Scientist: What surface does this antibody Fv cover on its target, the PemK/MazF family toxin of a type II toxin-antitoxin system from Campylobacter upsaliensis?

The target: MILTRQGEIWLVNFYPSVGSEIQKLRPAVIVDDDSLATKMQNIRFIIPITSWRDKFDKHKAFIKIDSNQANGLSNTSAFSIKQAKYASLTRFHKKIGFVEQDLIIKLHERFIYFLNPYLKIVDSRFN

The starting binder: VH: QVQLQQSDAELVKPGASVKISCKASGYTFTDDDMHWAKQKPEQGLEWIGYIDPKDGETKYNEKFKGKATLTADKSSSTAYMQLNSLTSEDSAVYFCKRENTDHWGQGTTLTVSS VL: DIQMTQSPASLSVSVGETVTITCRASENVRYTLAWYQQKQGKSPQLLVYAIDILVDGVPSRFSGSGSGTQYSLKINSLQSEDFGSYYCQHNPGDLITFGGGTRLEIK

Predicted starting complex, target first:
């Protein structure tokens, strides 16, 4: 039983190989709500993380993140928003770090943009 | 089945240029970067750089800037490495390798001899 | 650039012995440390990635360990097919570095 929390970064196997494809471990961040995740489903919603490329600059499908001790990343990286997916916990190999709630909120907002870009900011009376 | 088939061994004179090919099959060529490495006897492996076949973006080890030029042809699923101004120090086996996998080409031996 | 210093450069050992090969990085390489085996005339083959995760099909006599700047590949009860060259690699996704290699010879 693997215990996981929103904001954790794990090495995840993205190629479920039945043969020669055996090492596509990539870092990914867990972004779904902990209270809504259930043990019986054994899945989490993740966003893959890839090495930063200059071509990602100004591209809404990517959010840049610098490596640091807390997130455990080895280089400047990017969240690949459009590649977000559910993944089985059986694909999770190693926790390497985590990111703060402010970044999780930013990732959620960028998802909303791709799901429905016409959504408005909710009532600013709470600022 | 994934295969990376490299071009045949080359024997060239100093000052010439050579272009080594790496033909990919068994996967979608544009999905992963193609990396290149150099191996001289007694000196081990050196990373040269990579190319993203999707758009031609490259990154090079500083030691190989100006020496190596990486290109890719999507229509033939083939990556290329050109080596310029060859000297005896360029004599080595050169490998292509698929990003984040253990798929390597068989190696291309380059011999630079006067 | 991160530099990888591998030792020993060569080692003569008998079948059945235990071997440890070490790799020192000039900086903390976190999880992006791998080990390759290369037989004479062949392409390198991945044994261990992310420090300590064995590739499927690699015998359990191989193990990787380490953290920070110090890493090791251990081969317990060495077999005849284990002779060859071994390389550590740092691969953070952009600037890849290899160790200088260790030649493992019979005897």
């Amino acid at each position: 039983m693997i215990l996981t929390r929103q904001g954790e970064i794990w090495l995840v196997n993205f190629y479920p190989s039945v043969g020669s494809e055996i090492q596509k471990l990539r870092p990914a961040v867990i972004v779904d709500d902990d209270s809504l995740a259930t043990k019986m489903q054994n899945i989490r919603f993740i966003i893959p993380i890839t090495s930063w490329r200059d071509k990602f600059d100004k591209h809404k499908a990517f959010i840049k993140i610098d490596s640091n001790q807390a997130n455990g990343l080895s280089n400047t990286s990017a969240f690949s928003i459009k590649q977000a997916k559910y993944a089985s916990l059986t694909r999770f190999h190693k926790k390497i770090g985590f990111v703060e709630q402010d970044l999780i909120i930013k990732l959620h907002e960028r998802f909303i943009y791709f799901l429905n870009p016409y959504l408005k900011i909710v009532d600013s009376r709470f600022n | 089945q994934v295969q990376l088939q490299q071009s045949d061994a080359e024997l060239v004179k100093p000052g010439a240029s050579v272009k080594i090919s790496c033909k990919a099959s068994g996967y979608t060529f544009t999905d992963d970067d193609m990396h290149w490495a150099k191996q001289k006897p007694e000196q081990g492996l050196e990373w040269i750089g990579y190319i993203d076949p999707k758009d031609g973006e490259t990154k090079y080890n500083e030691k190989f800037k100006g020496k190596a030029t990486l290109t890719a042809d999507k229509s033939s699923s083939t990556a290329y490495m050109q080596l310029n101004s060859l000297t005896s120090e360029d004599s080595a086996v050169y490998f292509c390798k698929r990003e984040n996998t253990d798929h390597w080409g068989q190696g291309t031996t380059l011999t630079v001899s006067s | 650039d991160i530099q990888m210093t591998q030792s020993p450069a060569s080692l003569s050992v008998s079948v059945g012995e235990t071997v440890t090969i070490t790799c020192r990085a000039s900086e903390n390489v976190r999880y992006t440390l791998a080990w390759y085996q290369q037989k004479q005339g062949k392409s390198p083959q991945l044994l261990v990635y992310a420090i300590d995760i064995l590739v499927d099909g690699v015998p359990s006599r191989f193990s990787g360990s380490g953290s920070g700047t110090q890493y090791s590949l251990k081969i317990n009860s060495l077999q005849s097919e284990d002779f060859g060259s071994y390389y550590c690699q740092h691969n953070p996704g952009d600037l890849i570095t290899f160790g200088g290699g260790t030649r493992l010879e019979i005897k």

Colleague: A stretch of strands and loops. The heavy chain meets the target's charged E21, K24, R53 and K55, while the light chain covers its nonpolar L11, I22, L25 and I96 and the G72 to N75 loop. Numbering is sequential along each chain, and "heavy" or "light" marks a binder residue. All structures, and all judgments of whether binding rises, falls or holds, are computed rather than measured.

Scientist: Would heavy D52W with heavy N100H be a step backward?

Colleague: Yes, predicted binding worsens sharply. Heavy D52 in CDR-H2 forms a salt bridge with target K55, and heavy N100 in CDR-H3 rests against target K24. The mutant has no reliable placement, so lost charge and added bulk are only suspects.

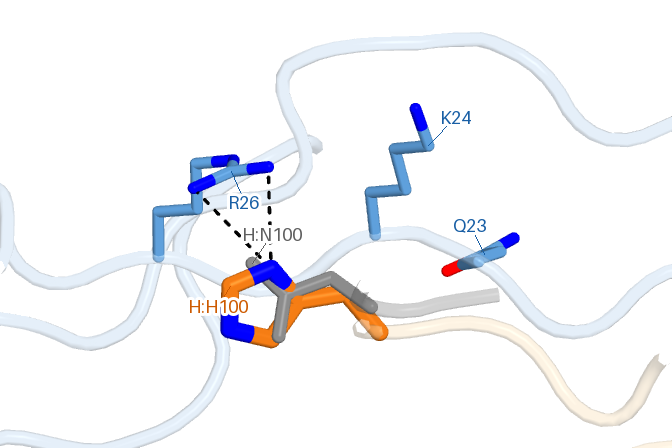
Heavy N100H near target Q23, K24 and R26, with the old side chain gray, the new one orange and target residues blue. In every panel, a dashed line is a polar contact in that particular model; the description keeps to bonds found in a majority of the models.

Scientist: Is the mutant with heavy D32R and light D94G a better binder than the running best?

Colleague: No, they are predicted to be on par. Reversing the charge at heavy 32 in CDR-H1 trades a salt bridge with target K24 for one with target E21, plausibly an even exchange. Light 94 in CDR-L3 only grazes the target either way.

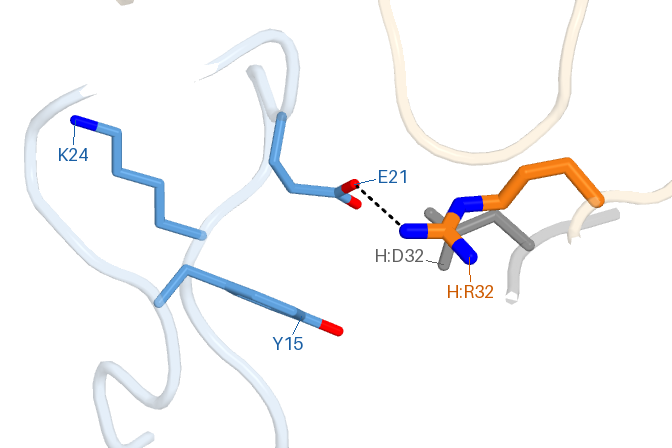
Heavy D32R beside target Y15, E21 and K24.

Scientist: Would light R30K with light P92G be worth keeping?

Colleague: Not especially; computed binding barely changes. In CDR-L1, lysine copies arginine's packing on target G72 and hydrogen bond to the target L73 backbone. In CDR-L3, glycine keeps proline's backbone hydrogen bonds to target S51 and N75, which need no side chain. Proline's packing goes, as does light T32's hydrogen bond to target S74, apparently at little cost.

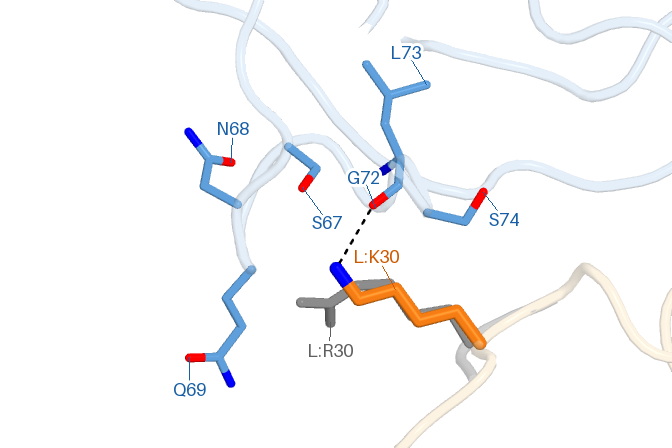
Light R30K beside target G72, L73 and S74.

Scientist: How does heavy E99P with light Y31R compare with the running best?

Colleague: It probably underperforms by a wide margin, with no dependable model of the complex. Light Y31 in CDR-L1 lies on target L11 and I96, a greasy patch that may reject a charge. Heavy E99 only brushes target K24 and R53, but proline could distort CDR-H3.

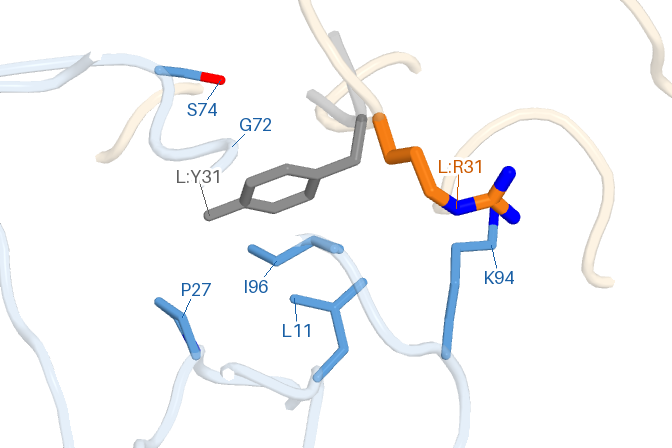
Light Y31R overlaid on the earlier design's pose, near target L11, P27 and I96.

Scientist: Do light Y31K and light I53L leave affinity intact?

Colleague: No, predicted affinity drops steeply, and the binding position becomes uncertain. Light I53L in CDR-L2 is a mild change at a residue scarcely meeting target L25 and H93. The likelier problem is again a charge replacing the ring on target L11 and I96.

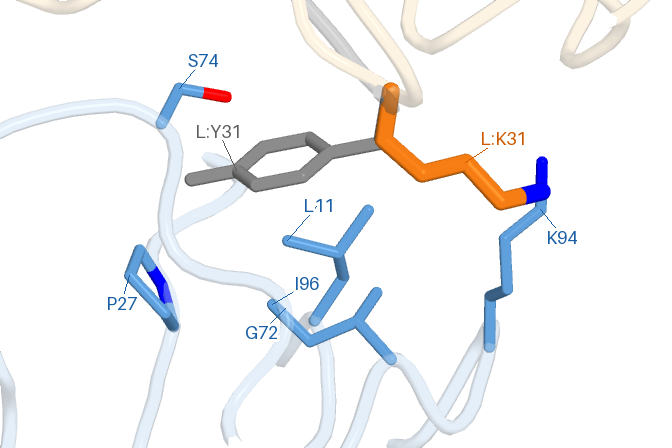
Light Y31K overlaid on the earlier design's pose, near target L11, K94 and I96.

Scientist: How do light Y31R and light P92D alter the interaction?

Colleague: It is greatly diminished in the prediction, with no clear arrangement on the target. Aspartate replaces a proline nestled against target S74 and N75, which may hurt. Still, light Y31R now fares badly with two different partners, casting suspicion on it.

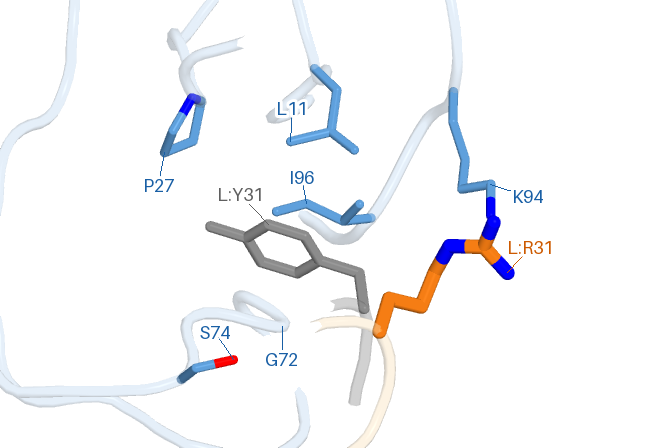
Light Y31R overlaid on the earlier design's pose, near target L11, S74 and I96.

Scientist: Would light V29N with light Y31S be a step backward?

Colleague: Yes, a large predicted one, leaving no trustworthy pose. Serine is uncharged but probably too small and polar to cover target L11 and I96. Light V29 hardly reaches target S74, though replacing it could unsettle CDR-L1.

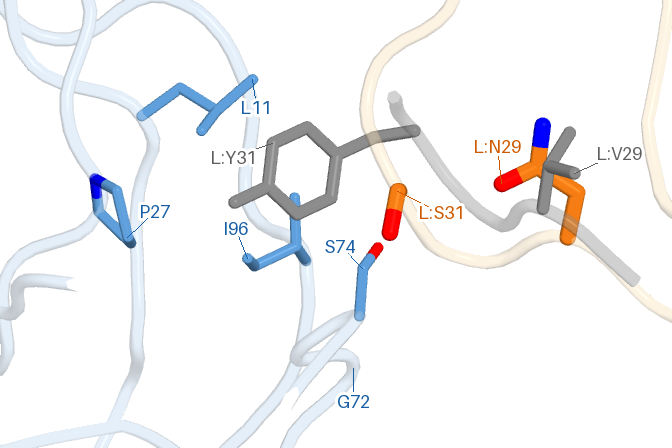
Light Y31S and light V29N overlaid on the earlier design's pose, near target L11, S74 and I96.

Scientist: Does heavy D33V with light A50V make a better binder?

Colleague: Yes, it is predicted to be better and becomes the running best. Heavy 33 in CDR-H1 loses its salt bridge with target R53, and light 50 in CDR-L2 swaps a backbone hydrogen bond to target K94 for a faint touch on target L11. Salt bridges from heavy D32 to target K24 and light D52 to target K94 also vanish, along with heavy Y50's packing on target R53. These contacts don't explain the gain.

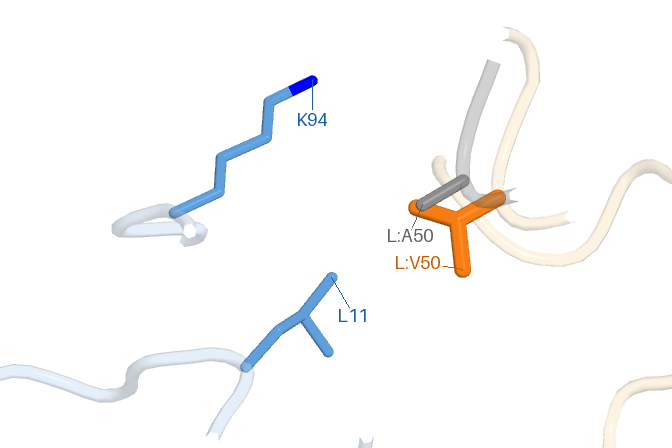
Light A50V beside target L11 and K94.

Scientist: Would heavy D55S with light Y49T be worth adopting?

Colleague: No, modelled binding declines severely, and no convincing complex emerges. Heavy D55 in CDR-H2 pairs with target K55, and the framework residue light Y49 leans on target L25. Removing either the charge or the broad ring could be responsible.

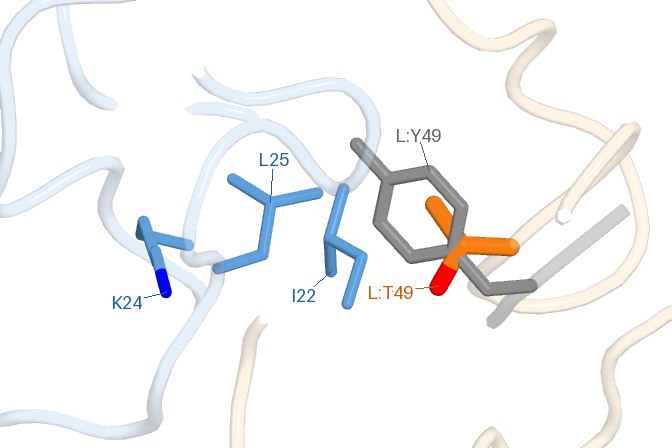
Light Y49T near target I22, K24 and L25.

Scientist: How do light Y31F and light P92W fare against the running best?

Colleague: They probably underperform it badly, and the pose is unresolved. Phenylalanine keeps a ring for target L11, L73 and I96, so I suspect tryptophan crowds target S74 and N75, where proline fits. A role for the missing tyrosine hydroxyl can't be excluded.

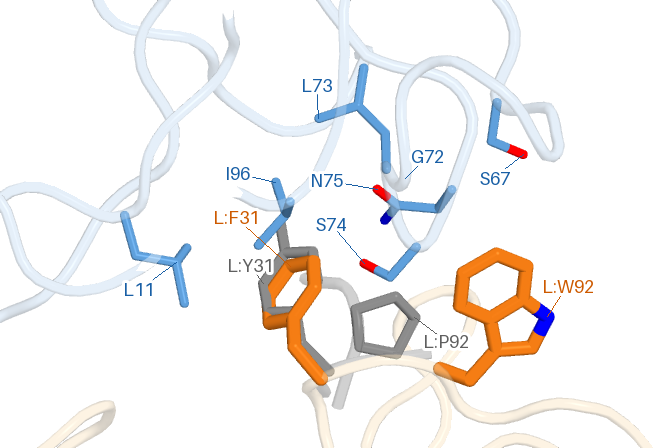
Light Y31F and light P92W near target L11, L73, S74, N75 and I96.

Scientist: Is affinity intact with heavy D52Y and heavy D55Y?

Colleague: No, predicted affinity drops. Heavy D52 now bridges to target R53 and K55, and heavy D55 to target K55. The tyrosines lie against those residues, with heavy Y55 also reaching target F56 and making a backbone hydrogen bond. Heavy Y50 and E57 add contacts to target R53, yet none of this seems to replace the charge pairing.

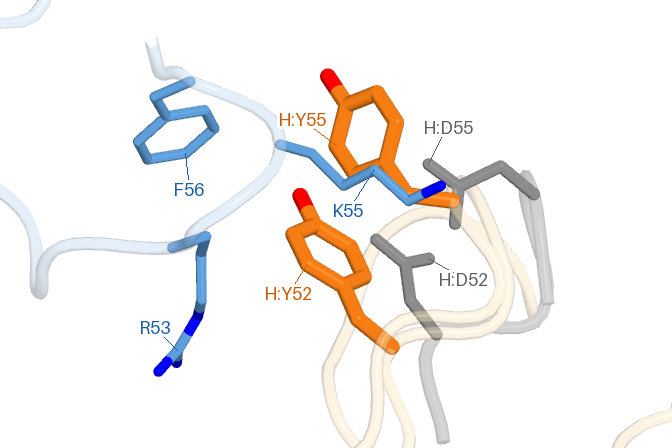
Heavy D52Y and heavy D55Y beside target R53, K55 and F56.

Scientist: What do heavy N100D and light Y31W do to the interaction?

Colleague: It is predicted to be greatly enhanced, making this the running best. Heavy 100 goes from skimming the target to a salt bridge with its R26. Tryptophan keeps tyrosine's packing on target L11, L73 and I96, and its larger ring reaches target P27. Heavy Y27 also settles on target V18, while heavy R98 and H103 hydrogen-bond to the backbone of target V18 and G19. Both substitutions suit their surroundings, so neither gets sole credit.

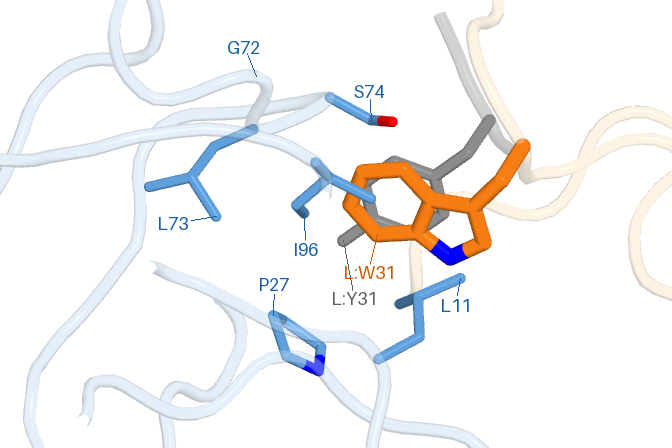
Light Y31W beside target L11, P27, L73 and I96.

Scientist: Would heavy D32N with light Y49F be a step backward?

Colleague: Yes, computed binding worsens. Heavy 32 loses only a glancing contact with target S17. Light Y49 packs on target I22 and Q23 and hydrogen-bonds to the latter's backbone; phenylalanine, lacking the hydroxyl, loses that bond and shifts toward target K24 and L25. Contacts appear elsewhere, but the heavy chain releases target V18 and heavy T101 leaves target S20, so the hydroxyl may help seat that loop.

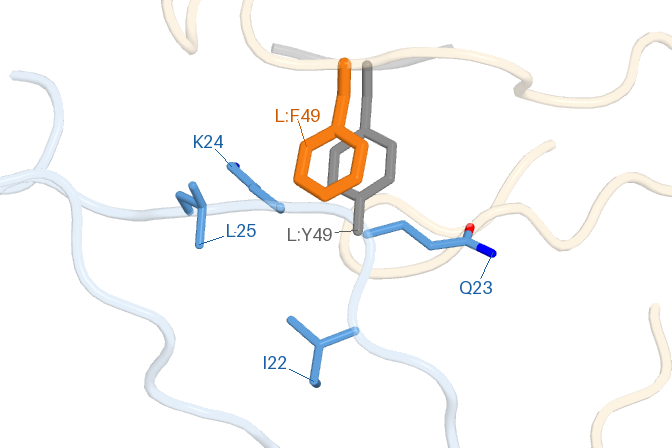
Light Y49F beside target I22, Q23, K24 and L25.

Scientist: Is the mutant with light W31H and light I53R a better binder?

Colleague: No, it is predicted to be far poorer, with no settled pose. Histidine offers a smaller, more polar ring to target L11, P27, L73 and I96, and arginine puts a charge where isoleucine rests on target H93. Either could spoil the packing.

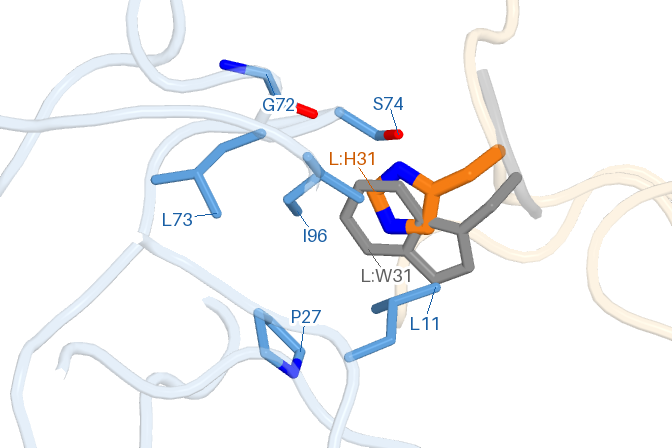
Light W31H near target L11, P27, L73 and I96.

Scientist: Would heavy D32S with heavy D100Q be worth keeping?

Colleague: No, predicted binding declines sharply. Serine gives up a marginal contact with target S17. Glutamine still lies against target R26 and hydrogen-bonds to it, but cannot form the salt bridge. Despite new packing elsewhere, the same contacts with target V18 and S20 disappear. The lost charge is a plausible cause, though both mutants that release this loop also replace heavy D32.

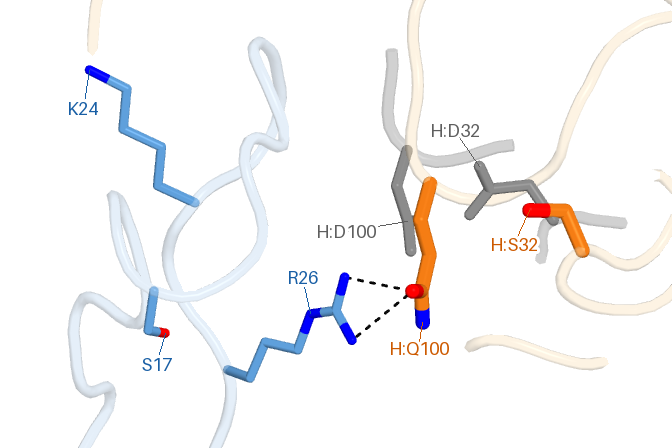
Heavy D100Q and heavy D32S near target S17, K24 and R26.

Scientist: How does heavy V33D with heavy E57D compare with the running best?

Colleague: It probably outperforms it and takes its place. Heavy D33 restores the salt bridge to target R53, against which heavy Y50 now packs and hydrogen-bonds. The shorter heavy D57 in CDR-H2 gives up glutamate's bridges to target R53 and K55 and simply rests on the lysine. Target R53 may be better held this way, although the earlier gain with heavy D33V shows that this bridge isn't essential.

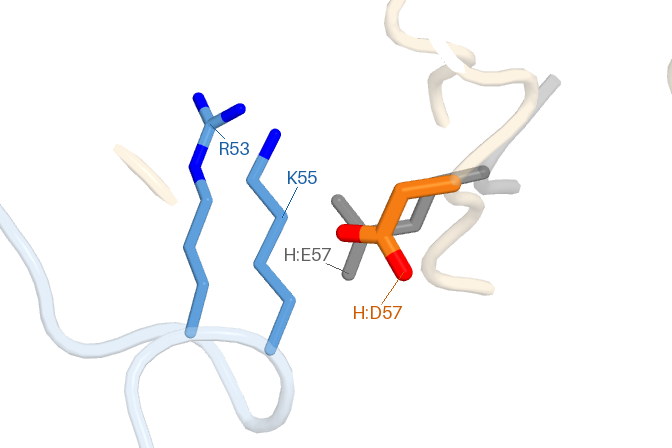
Heavy E57D beside target R53 and K55.

Scientist: Do light V50A and light D94N leave affinity intact?

Colleague: No, modelled affinity falls. Light N94 keeps the hydrogen bond to target N75, adds one to the target W52 backbone and packs on target S51. Alanine, however, scarcely reaches target L25, which valine covers. That loss may outweigh the additions, consistent with the earlier gain involving light A50V, though neither mutant isolates it.

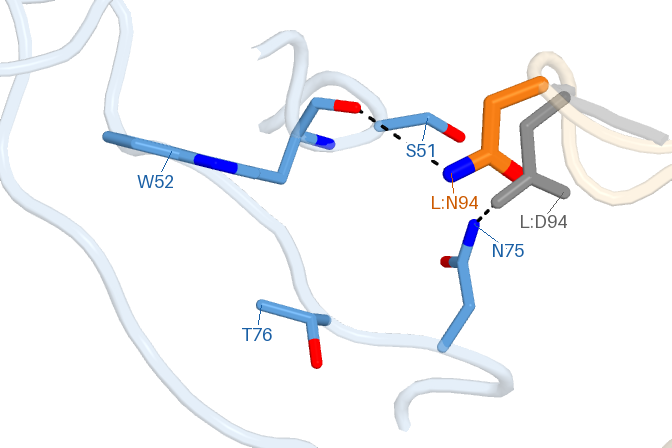
Light D94N beside target S51, W52, N75 and T76.

Scientist: Which design is best overall?

Colleague: The one carrying heavy E57D, heavy N100D, light Y31W and light A50V, with heavy 33 back at aspartate. It is predicted to bind far better than the start, with a confidently modelled interface.

Its sequence: VH: QVQLQQSDAELVKPGASVKISCKASGYTFTDDDMHWAKQKPEQGLEWIGYIDPKDGDTKYNEKFKGKATLTADKSSSTAYMQLNSLTSEDSAVYFCKREDTDHWGQGTTLTVSS VL: DIQMTQSPASLSVSVGETVTITCRASENVRWTLAWYQQKQGKSPQLLVYVIDILVDGVPSRFSGSGSGTQYSLKINSLQSEDFGSYYCQHNPGDLITFGGGTRLEIK

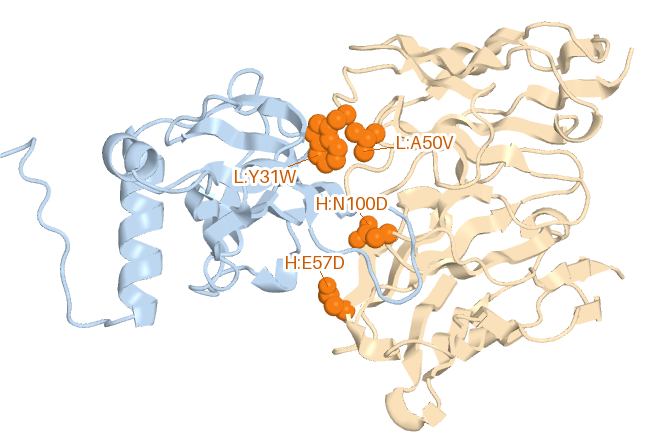
The whole final complex, with the target pale blue, the binder pale orange and side chains that differ from the start as orange spheres.

Scientist: So what does this target want from a binder?

Colleague: The predictions favor acids facing its basic residues: aspartate at heavy 100 for target R26, heavy 33 for target R53, and heavy 52 and 55 for target K55. On the light chain, they favor tryptophan at 31 over target L11, P27 and I96, valine at 50 against target L25, and tyrosine at 49 for the target Q23 backbone. Heavy R98, T101 and H103 hold the target's V18 to S20 loop, and light 92 bonds through its backbone, with proline or glycine.

They disfavor small, polar or charged residues at light 31, aromatics replacing the CDR-H2 aspartates, a neutral heavy 100, and probably bulk at light 92. Light D56 remains close to the like-charged target E21, an untested liability. Because the substitutions come in pairs, each single-position preference is an inference.